The target is an immunity protein 40 domain-containing protein from Deminuibacter soli, or possibly a single domain of it. Its site combines a largely hydrophobic strand with a neighboring helix and loops, and the binder was a 93-residue minibinder. All structures and binding outcomes here were computed, not measured.

Target sequence: MQLMNFYAARIPILGGDIYECTNNVMSSNYDNWYCDKLPGEATDEFLNRSIMKSKNYIEAYQNKDPDKIFFVLVPAI

Starting binder: DAYILLLKFSKPIKPVALMLIVPKLFKNVIAEVLDKDNNVLQSYSDEDKDKISVEDDDDDDMITITIDLPIDTDEENVKIRIILFDDSDADFN

Predicted starting complex, target first:
């Protein structure tokens, strides 16, 4: 635990993309997502939903060669 | 200010490569692998050039931070915590 007065905020992820590296060429595999805040959605609800969506995409690719998979993330900052 | 991306995984995770698209003010970054109790198992910063690289594209207001995280643990429920530091007012004085 840091003892300094330091403001840190958790942020949502607006979307992401999956790139596969084959023969030293990175290309999108067209598996992408976005996460827009819904009407009436609380900030904390949006944060959690957006983070969960990105987590689920990363977990879904665990049966692939990790040297070949890159996850592009776009934080809401 | 600092901004936190916290990803909590429900199964074992292989090494992961992340590419973050962020405003160029966020050139300072820490990437951490945590266990379920928030103990830091691995920690890297933008000074660890073999793990984290920052690409500043021309006159674009955005940068790409590439984070290559080796996950060297048998823990089933790891977390990835990325901390992005805003240069505009990062002052602890």
């Amino acid at each position: 635990m840091q003892l300094m007065n330091f403001y840190a905020a958790r942020i949502p992820i607006l979307g992401g993309d999956i790139y596969e590296c084959t023969n030293n060429v990175m290309s999108s595999n067209y598996d992408n997502w976005y996460c827009d805040k819904l009407p009436g959605e609380a900030t904390d609800e949006f944060l959690n939903r957006s983070i969960m969506k990105s987590k689920n995409y990363i977990e879904a690719y665990q049966n692939k060669d990790p040297d070949k998979i890159f996850f592009v993330l776009v934080p809401a900052i | 200010d600092a901004y936190i991306l916290l990803l909590k995984f429900s199964k074992p995770i292989k090494p992961v490569a992340l590419m973050l698209i962020v405003p160029k003010l966020f050139k300072n970054v820490i990437a951490e692998v945590l266990d379920k109790d928030n103990n830091v198992l691995q920690s890297y910063s933008d000074e660890d050039k073999d793990k984290i690289s920052v690409e500043d594209d021309d006159d674009d207001d955005m940068i790409t931070i590439t984070i290559d995280l080796p996950i060297d643990t048998d823990e089933e429920n790891v977390k990835i915590r990325i901390i992005l530091f805003d240069d505009s007012d990062a002052d602890f004085n």

The binder's first strand paired with the target's A9 and I11, and its second with the target's F71 and L73. The loop between them crossed the target's helix near E59. Each round edited the baseline, the best design up to that point.

Round 1 made A2P, L25S and D72K. Binder A2 had rested on the target's F6 and A8, with backbone hydrogen bonds to Y7 and A9, while the other positions had no lasting contact. The edits raised predicted binding and entered the baseline. Of those contacts, P2 kept only the bond to target A9, so the interface does not explain the gain. Proline may have stiffened the terminus, but no edit was tested alone.

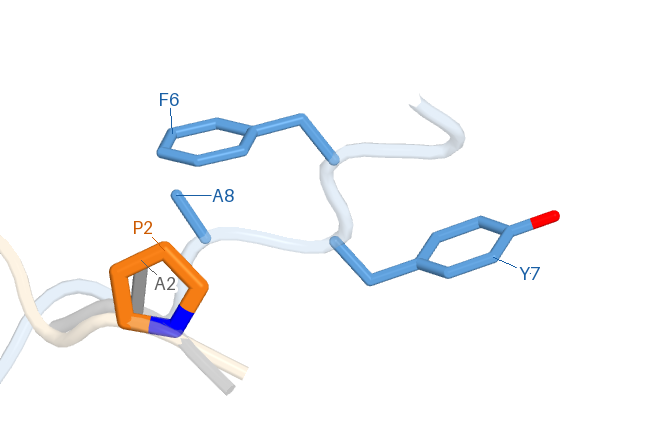
A2P beside target F6, Y7 and A8, with the old side chain gray, the new one orange and target residues blue. In every panel, a dashed line is a polar contact in that particular model; the text follows the consensus of the predictions, so the two can differ.

Round 2 made F85I and F92L, replacing phenylalanines that had no steady hold on the target. Predicted affinity stood level with the baseline, and the edits were not kept. The new residues also stayed clear of the interface, suggesting that neither position needed a ring.

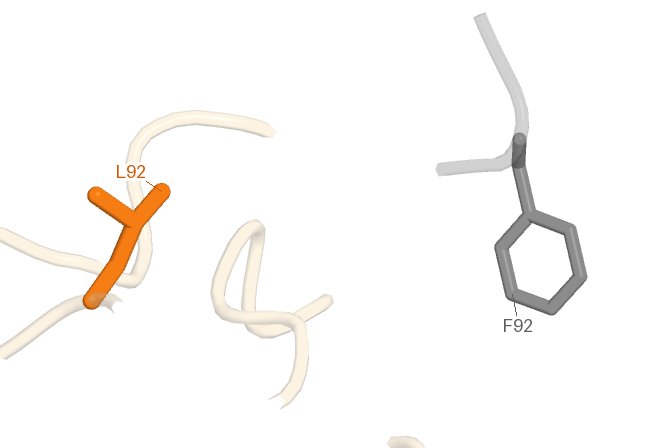
F92L, with the old binder laid onto the new pose and no target residue close enough to draw.

Round 3 made P2V, I21M and F92W. Binder P2 had bonded to target A9, I21 had lain against target V72 and V74, and F92 was off the interface. The edits weakened predicted binding and were dropped. Binder V2 recovered the original alanine's contacts and W92 made none, but M21 lost target V74. Branched isoleucine may fit that valine pair better than flexible methionine, although losing the proline could also have mattered.

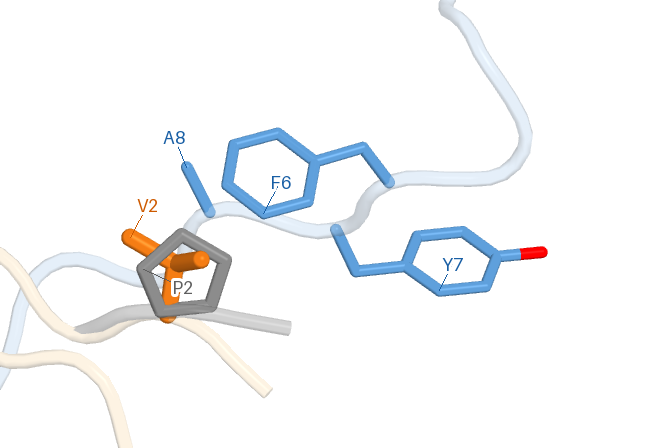
P2V beside target F6, Y7 and A8.

Round 4 made L18A and F85Y. Binder L18 had leaned on target F71, whereas F85 had no regular partner on the target. Predicted binding fell sharply, and the baseline stayed. No reliable pose emerged. Alanine may have left a hydrophobic gap beside target F71, though the tyrosine's share is unknown.

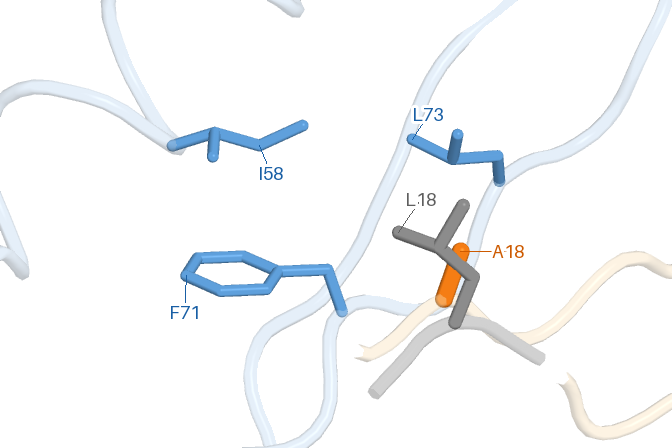
L18A near target I58, F71 and L73, laid onto the earlier design's pose.

Round 5 made K11P, I13K and F26R. Binder K11 had hydrogen-bonded to the backbone of target E59 and touched Q62, I13 had also met target Q62, and F26 had covered target I77. Predicted affinity ended far below the baseline, so all were discarded. The complex could not be placed with confidence. Proline may have distorted the loop, while charged side chains would poorly replace the hydrophobic ones.

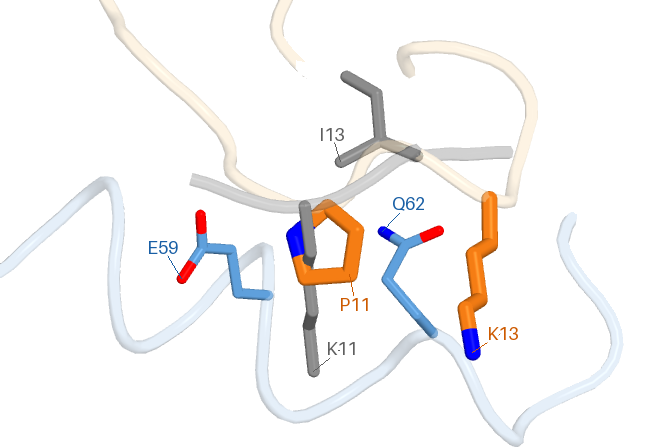
K11P and I13K near target E59 and Q62, laid onto the earlier design's pose.

Round 6 made K14R and L18F. Binder K14 had hydrogen-bonded with target Q62 and rested on P66, and L18 had touched target F71. Predicted affinity was about unchanged, and the baseline stood. Binder R14 held target Q62 and bonded to the backbone of K64, while F18 spread across target I58, F71 and L73. Both edits preserved the original chemistry, which probably explains the tolerance.

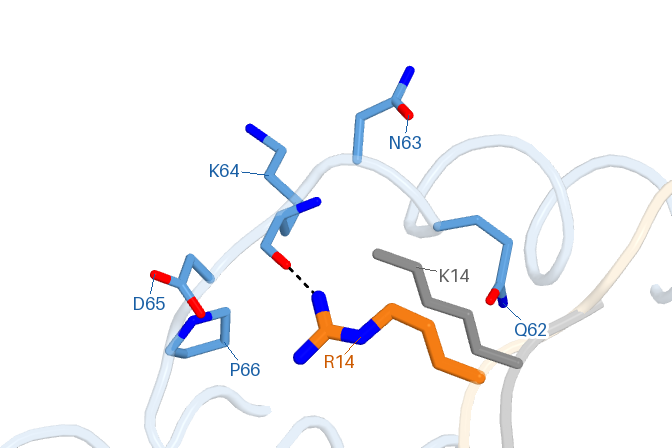
K14R beside target Q62, N63, K64, D65 and P66.

Round 7 made K11Y, K14G and A17Y. The binder's lysines had bonded to target E59 and Q62, and A17 had sat against target F70 while pairing with F71. The edits greatly lowered predicted binding and were set aside. The pose was uncertain. Replacing both lysines may have loosened the loop, and tyrosine may have crowded the space beside target F70.

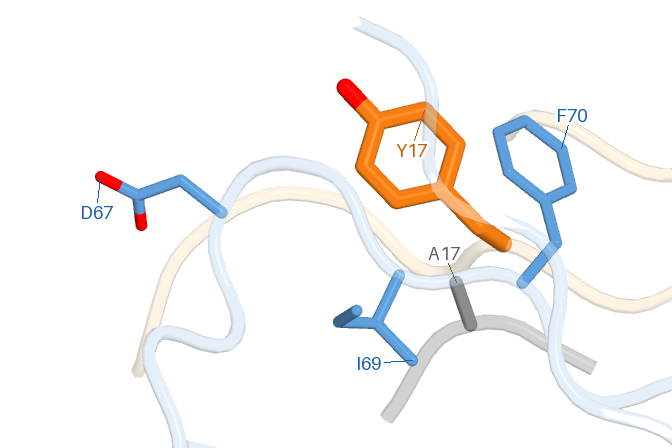
A17Y near target D67, I69 and F70.

Round 8 made P2F, F9M and K14M. Binder P2 had bonded to target A9, F9 had lain on the target helix at K55, I58 and E59, and K14 had held target Q62. Modelled binding weakened severely, and none was retained. The pose shifted: binder F2 lost contact, M9 moved to target Q2 and M4, and M14 bonded to target Q2. Binder I4 also lost its strand pairing, suggesting that the altered positions had helped hold the first strand in place.

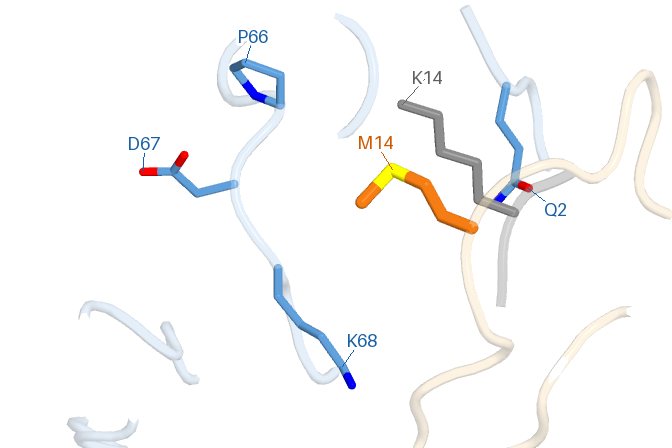
K14M near target Q2, P66, D67 and K68, with the old binder laid onto the new pose.

Round 9 made F9Y and A17K, at the binder's contacts with the target helix and target F70, respectively. Predicted affinity stood far below the baseline, which remained. The pose moved again, taking Y9 to target M4 and unpairing binder I4. Binder K17 kept its backbone bond to target F71 and reached D67, I69 and F70. The helix may not accommodate tyrosine's hydroxyl, though the longer lysine could also have displaced the binder.

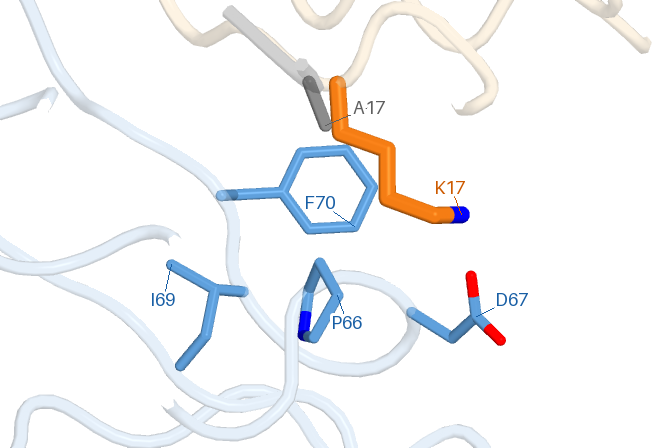
A17K beside target P66, D67, I69 and F70.

Round 10 made L6A, K11N and L20S. These binder residues had rested on target R10, E59 and L73, respectively. The result was much weaker predicted binding, and the edits were abandoned. Binder A6 only grazed target I51, N11 lost contact, and S20 scarcely reached target L73. The shorter side chains probably buried too little surface, and neighboring binder I21 lost target V74 too.

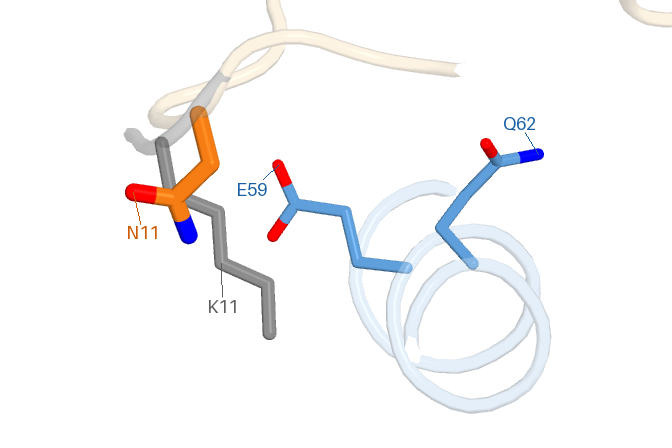
K11N near target E59 and Q62.

Round 11 made F9W, K14R and F85I. Binder F9 had covered the target helix, K14 had held target Q62, and F85 lay off the interface. Predicted binding dropped steeply, leaving the baseline in place. In a shifted pose, W9 met target M4, R14 made only glancing contacts, and binder I4 came unpaired. Since K14R and F85I had each been tolerated earlier, tryptophan was the likeliest cause, perhaps being too large for the space along the helix.

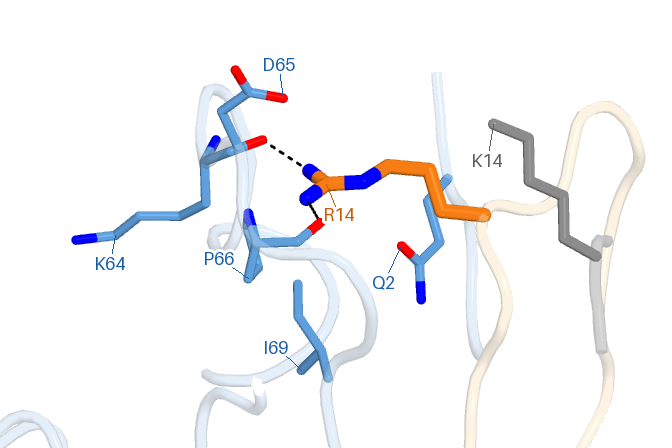
K14R near target Q2, K64, D65, P66 and I69, with the old binder laid onto the new pose.

Round 12 made D1S, I13K and M19P. Binder D1 had touched target Y7, and I13 target Q62. Binder M19 had covered target F70 and V72 while pairing with F71 and L73. Predicted affinity sank far below the baseline, and nothing was kept. No dependable pose was found. Proline lacks the amide hydrogen used in strand pairing, making M19P a plausible cause, although I13K had also appeared in round 5.

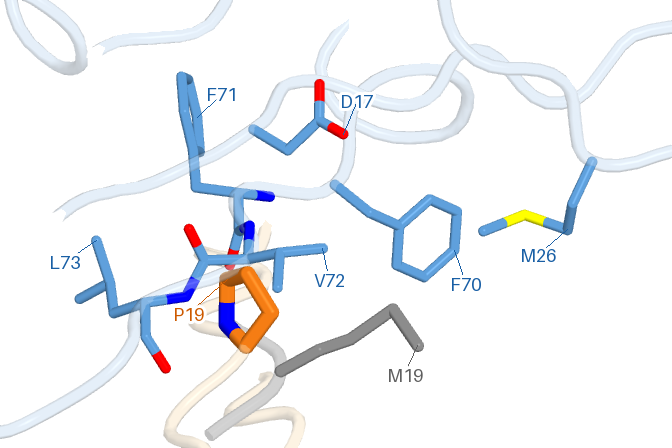
M19P near target D17, M26, F70, F71, V72 and L73, laid onto the earlier design's pose.

Round 13 made L5I and D68K. Binder L5 had nestled against target I11 and P75, while D68 had no persistent contact. The pair raised predicted affinity and joined the baseline. Binder I5 added target I13 to its contacts, and binder K68 lay against target F70. Isoleucine favors strands, and lysine's long aliphatic stem can cover an aromatic ring, so either or both may have helped.

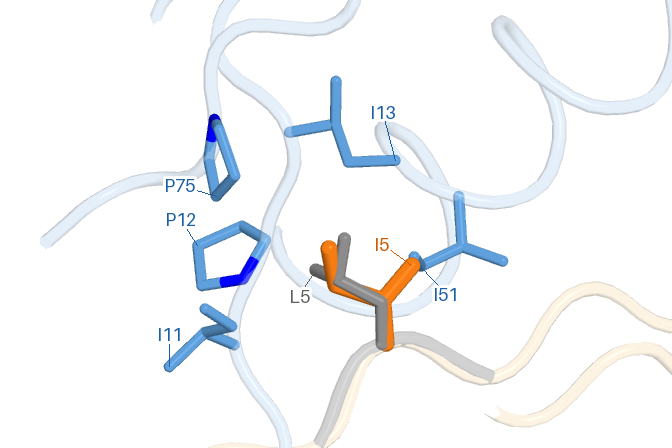
L5I beside target I11, P12, I13, I51 and P75.

Round 14 made P15I, V16A and A17G. Binder P15 had brushed target P66, V16 had touched target F71, and A17 had met target F70 and F71. Predicted binding held about steady, and the edits were not adopted. Binder I15 took over packing on target F71, A16 formed backbone bonds to target P66 and I69, and G17 to target I69 and F71. The small residues apparently allowed closer pairing, perhaps offset by binder L6 losing target R10.

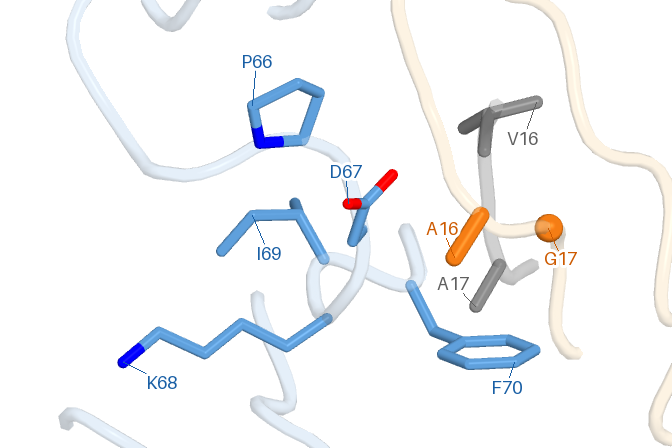
V16A and A17G beside target P66, D67, K68, I69 and F70, with the old binder laid onto the new pose.

Round 15 made F9A, I21P and F26H. Binder F9 had lain on the target helix, I21 had paired with target L73 beside V72 and V74, and F26 had covered target I77. The edits greatly weakened predicted binding and were dropped. No convincing pose remained. Alanine removed a ring, proline probably interrupted the pairing, and histidine added polarity, but their effects could not be separated.

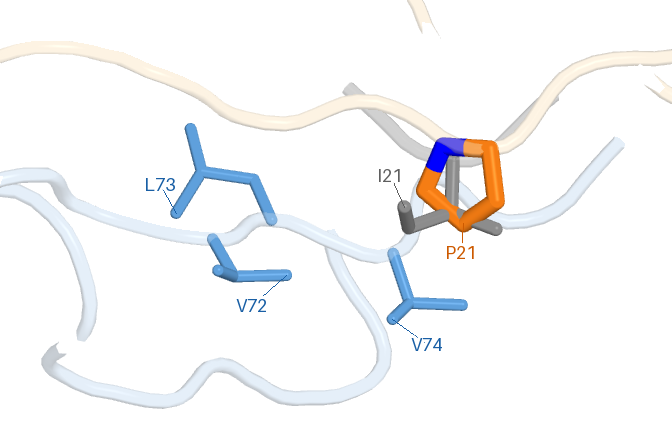
I21P near target V72, L73 and V74, laid onto the earlier design's pose.

Round 16 made A17E, L18F and R81T. Binder A17 and L18 had sat against target F70 and F71, and R81 had no stable target contact. Predicted affinity stood far below the baseline, and the edits were discarded. The pose was unresolved. L18F had been tolerated before, so suspicion falls on glutamate, which would bring bulk and like charge near target D67, although R81T might have disturbed the binder's fold.

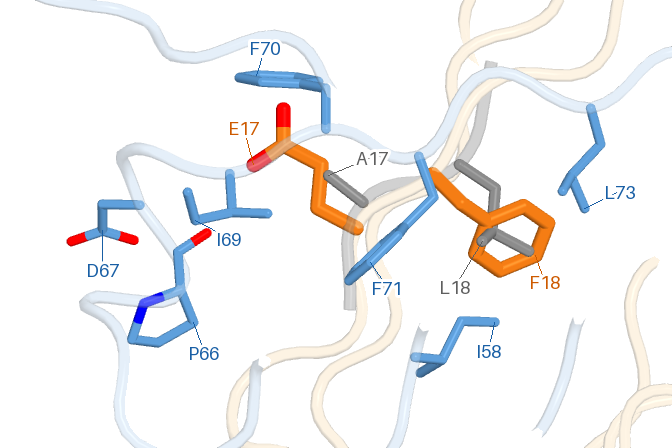
A17E and L18F near target I58, P66, D67, I69, F70, F71 and L73, laid onto the earlier design's pose.

The best design came from round 13, carrying A2P, L5I, L25S, D68K and D72K. It was predicted to bind better than the start, with a confidently modelled interface.

Final binder: DPYIILLKFSKPIKPVALMLIVPKSFKNVIAEVLDKDNNVLQSYSDEDKDKISVEDDDDDDMITITIKLPIKTDEENVKIRIILFDDSDADFN

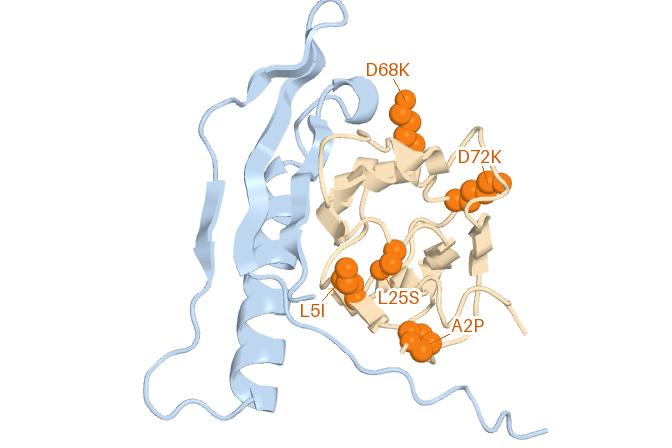
The final complex, with the target pale blue, the binder pale orange and side chains that differ from the start as orange spheres.

The predictions favor a binder that pairs two strands with this target: binder position 4 with target A9 and I11, and positions 17, 19 and 21 with target F71 and L73. Those strands appear to need hydrophobic side chains, with isoleucine at binder positions 5 and 21, leucine at 6 and 20, and leucine or phenylalanine at 18. Binder position 17 seems best kept to alanine or glycine. In the binder's connecting loop, the predictions favor phenylalanine at 9 against the target helix, lysine at 11 beside target E59, and lysine or arginine at 14 beside target Q62. Binder P2 and K68 accompanied predicted gains, though neither was isolated.

The changes to avoid, inferred from grouped edits, are proline within the binder's second strand, large or charged residues at its position 17, replacement of its F9, shortening of its interface leucines, and polar substitutes for its I13 and F26.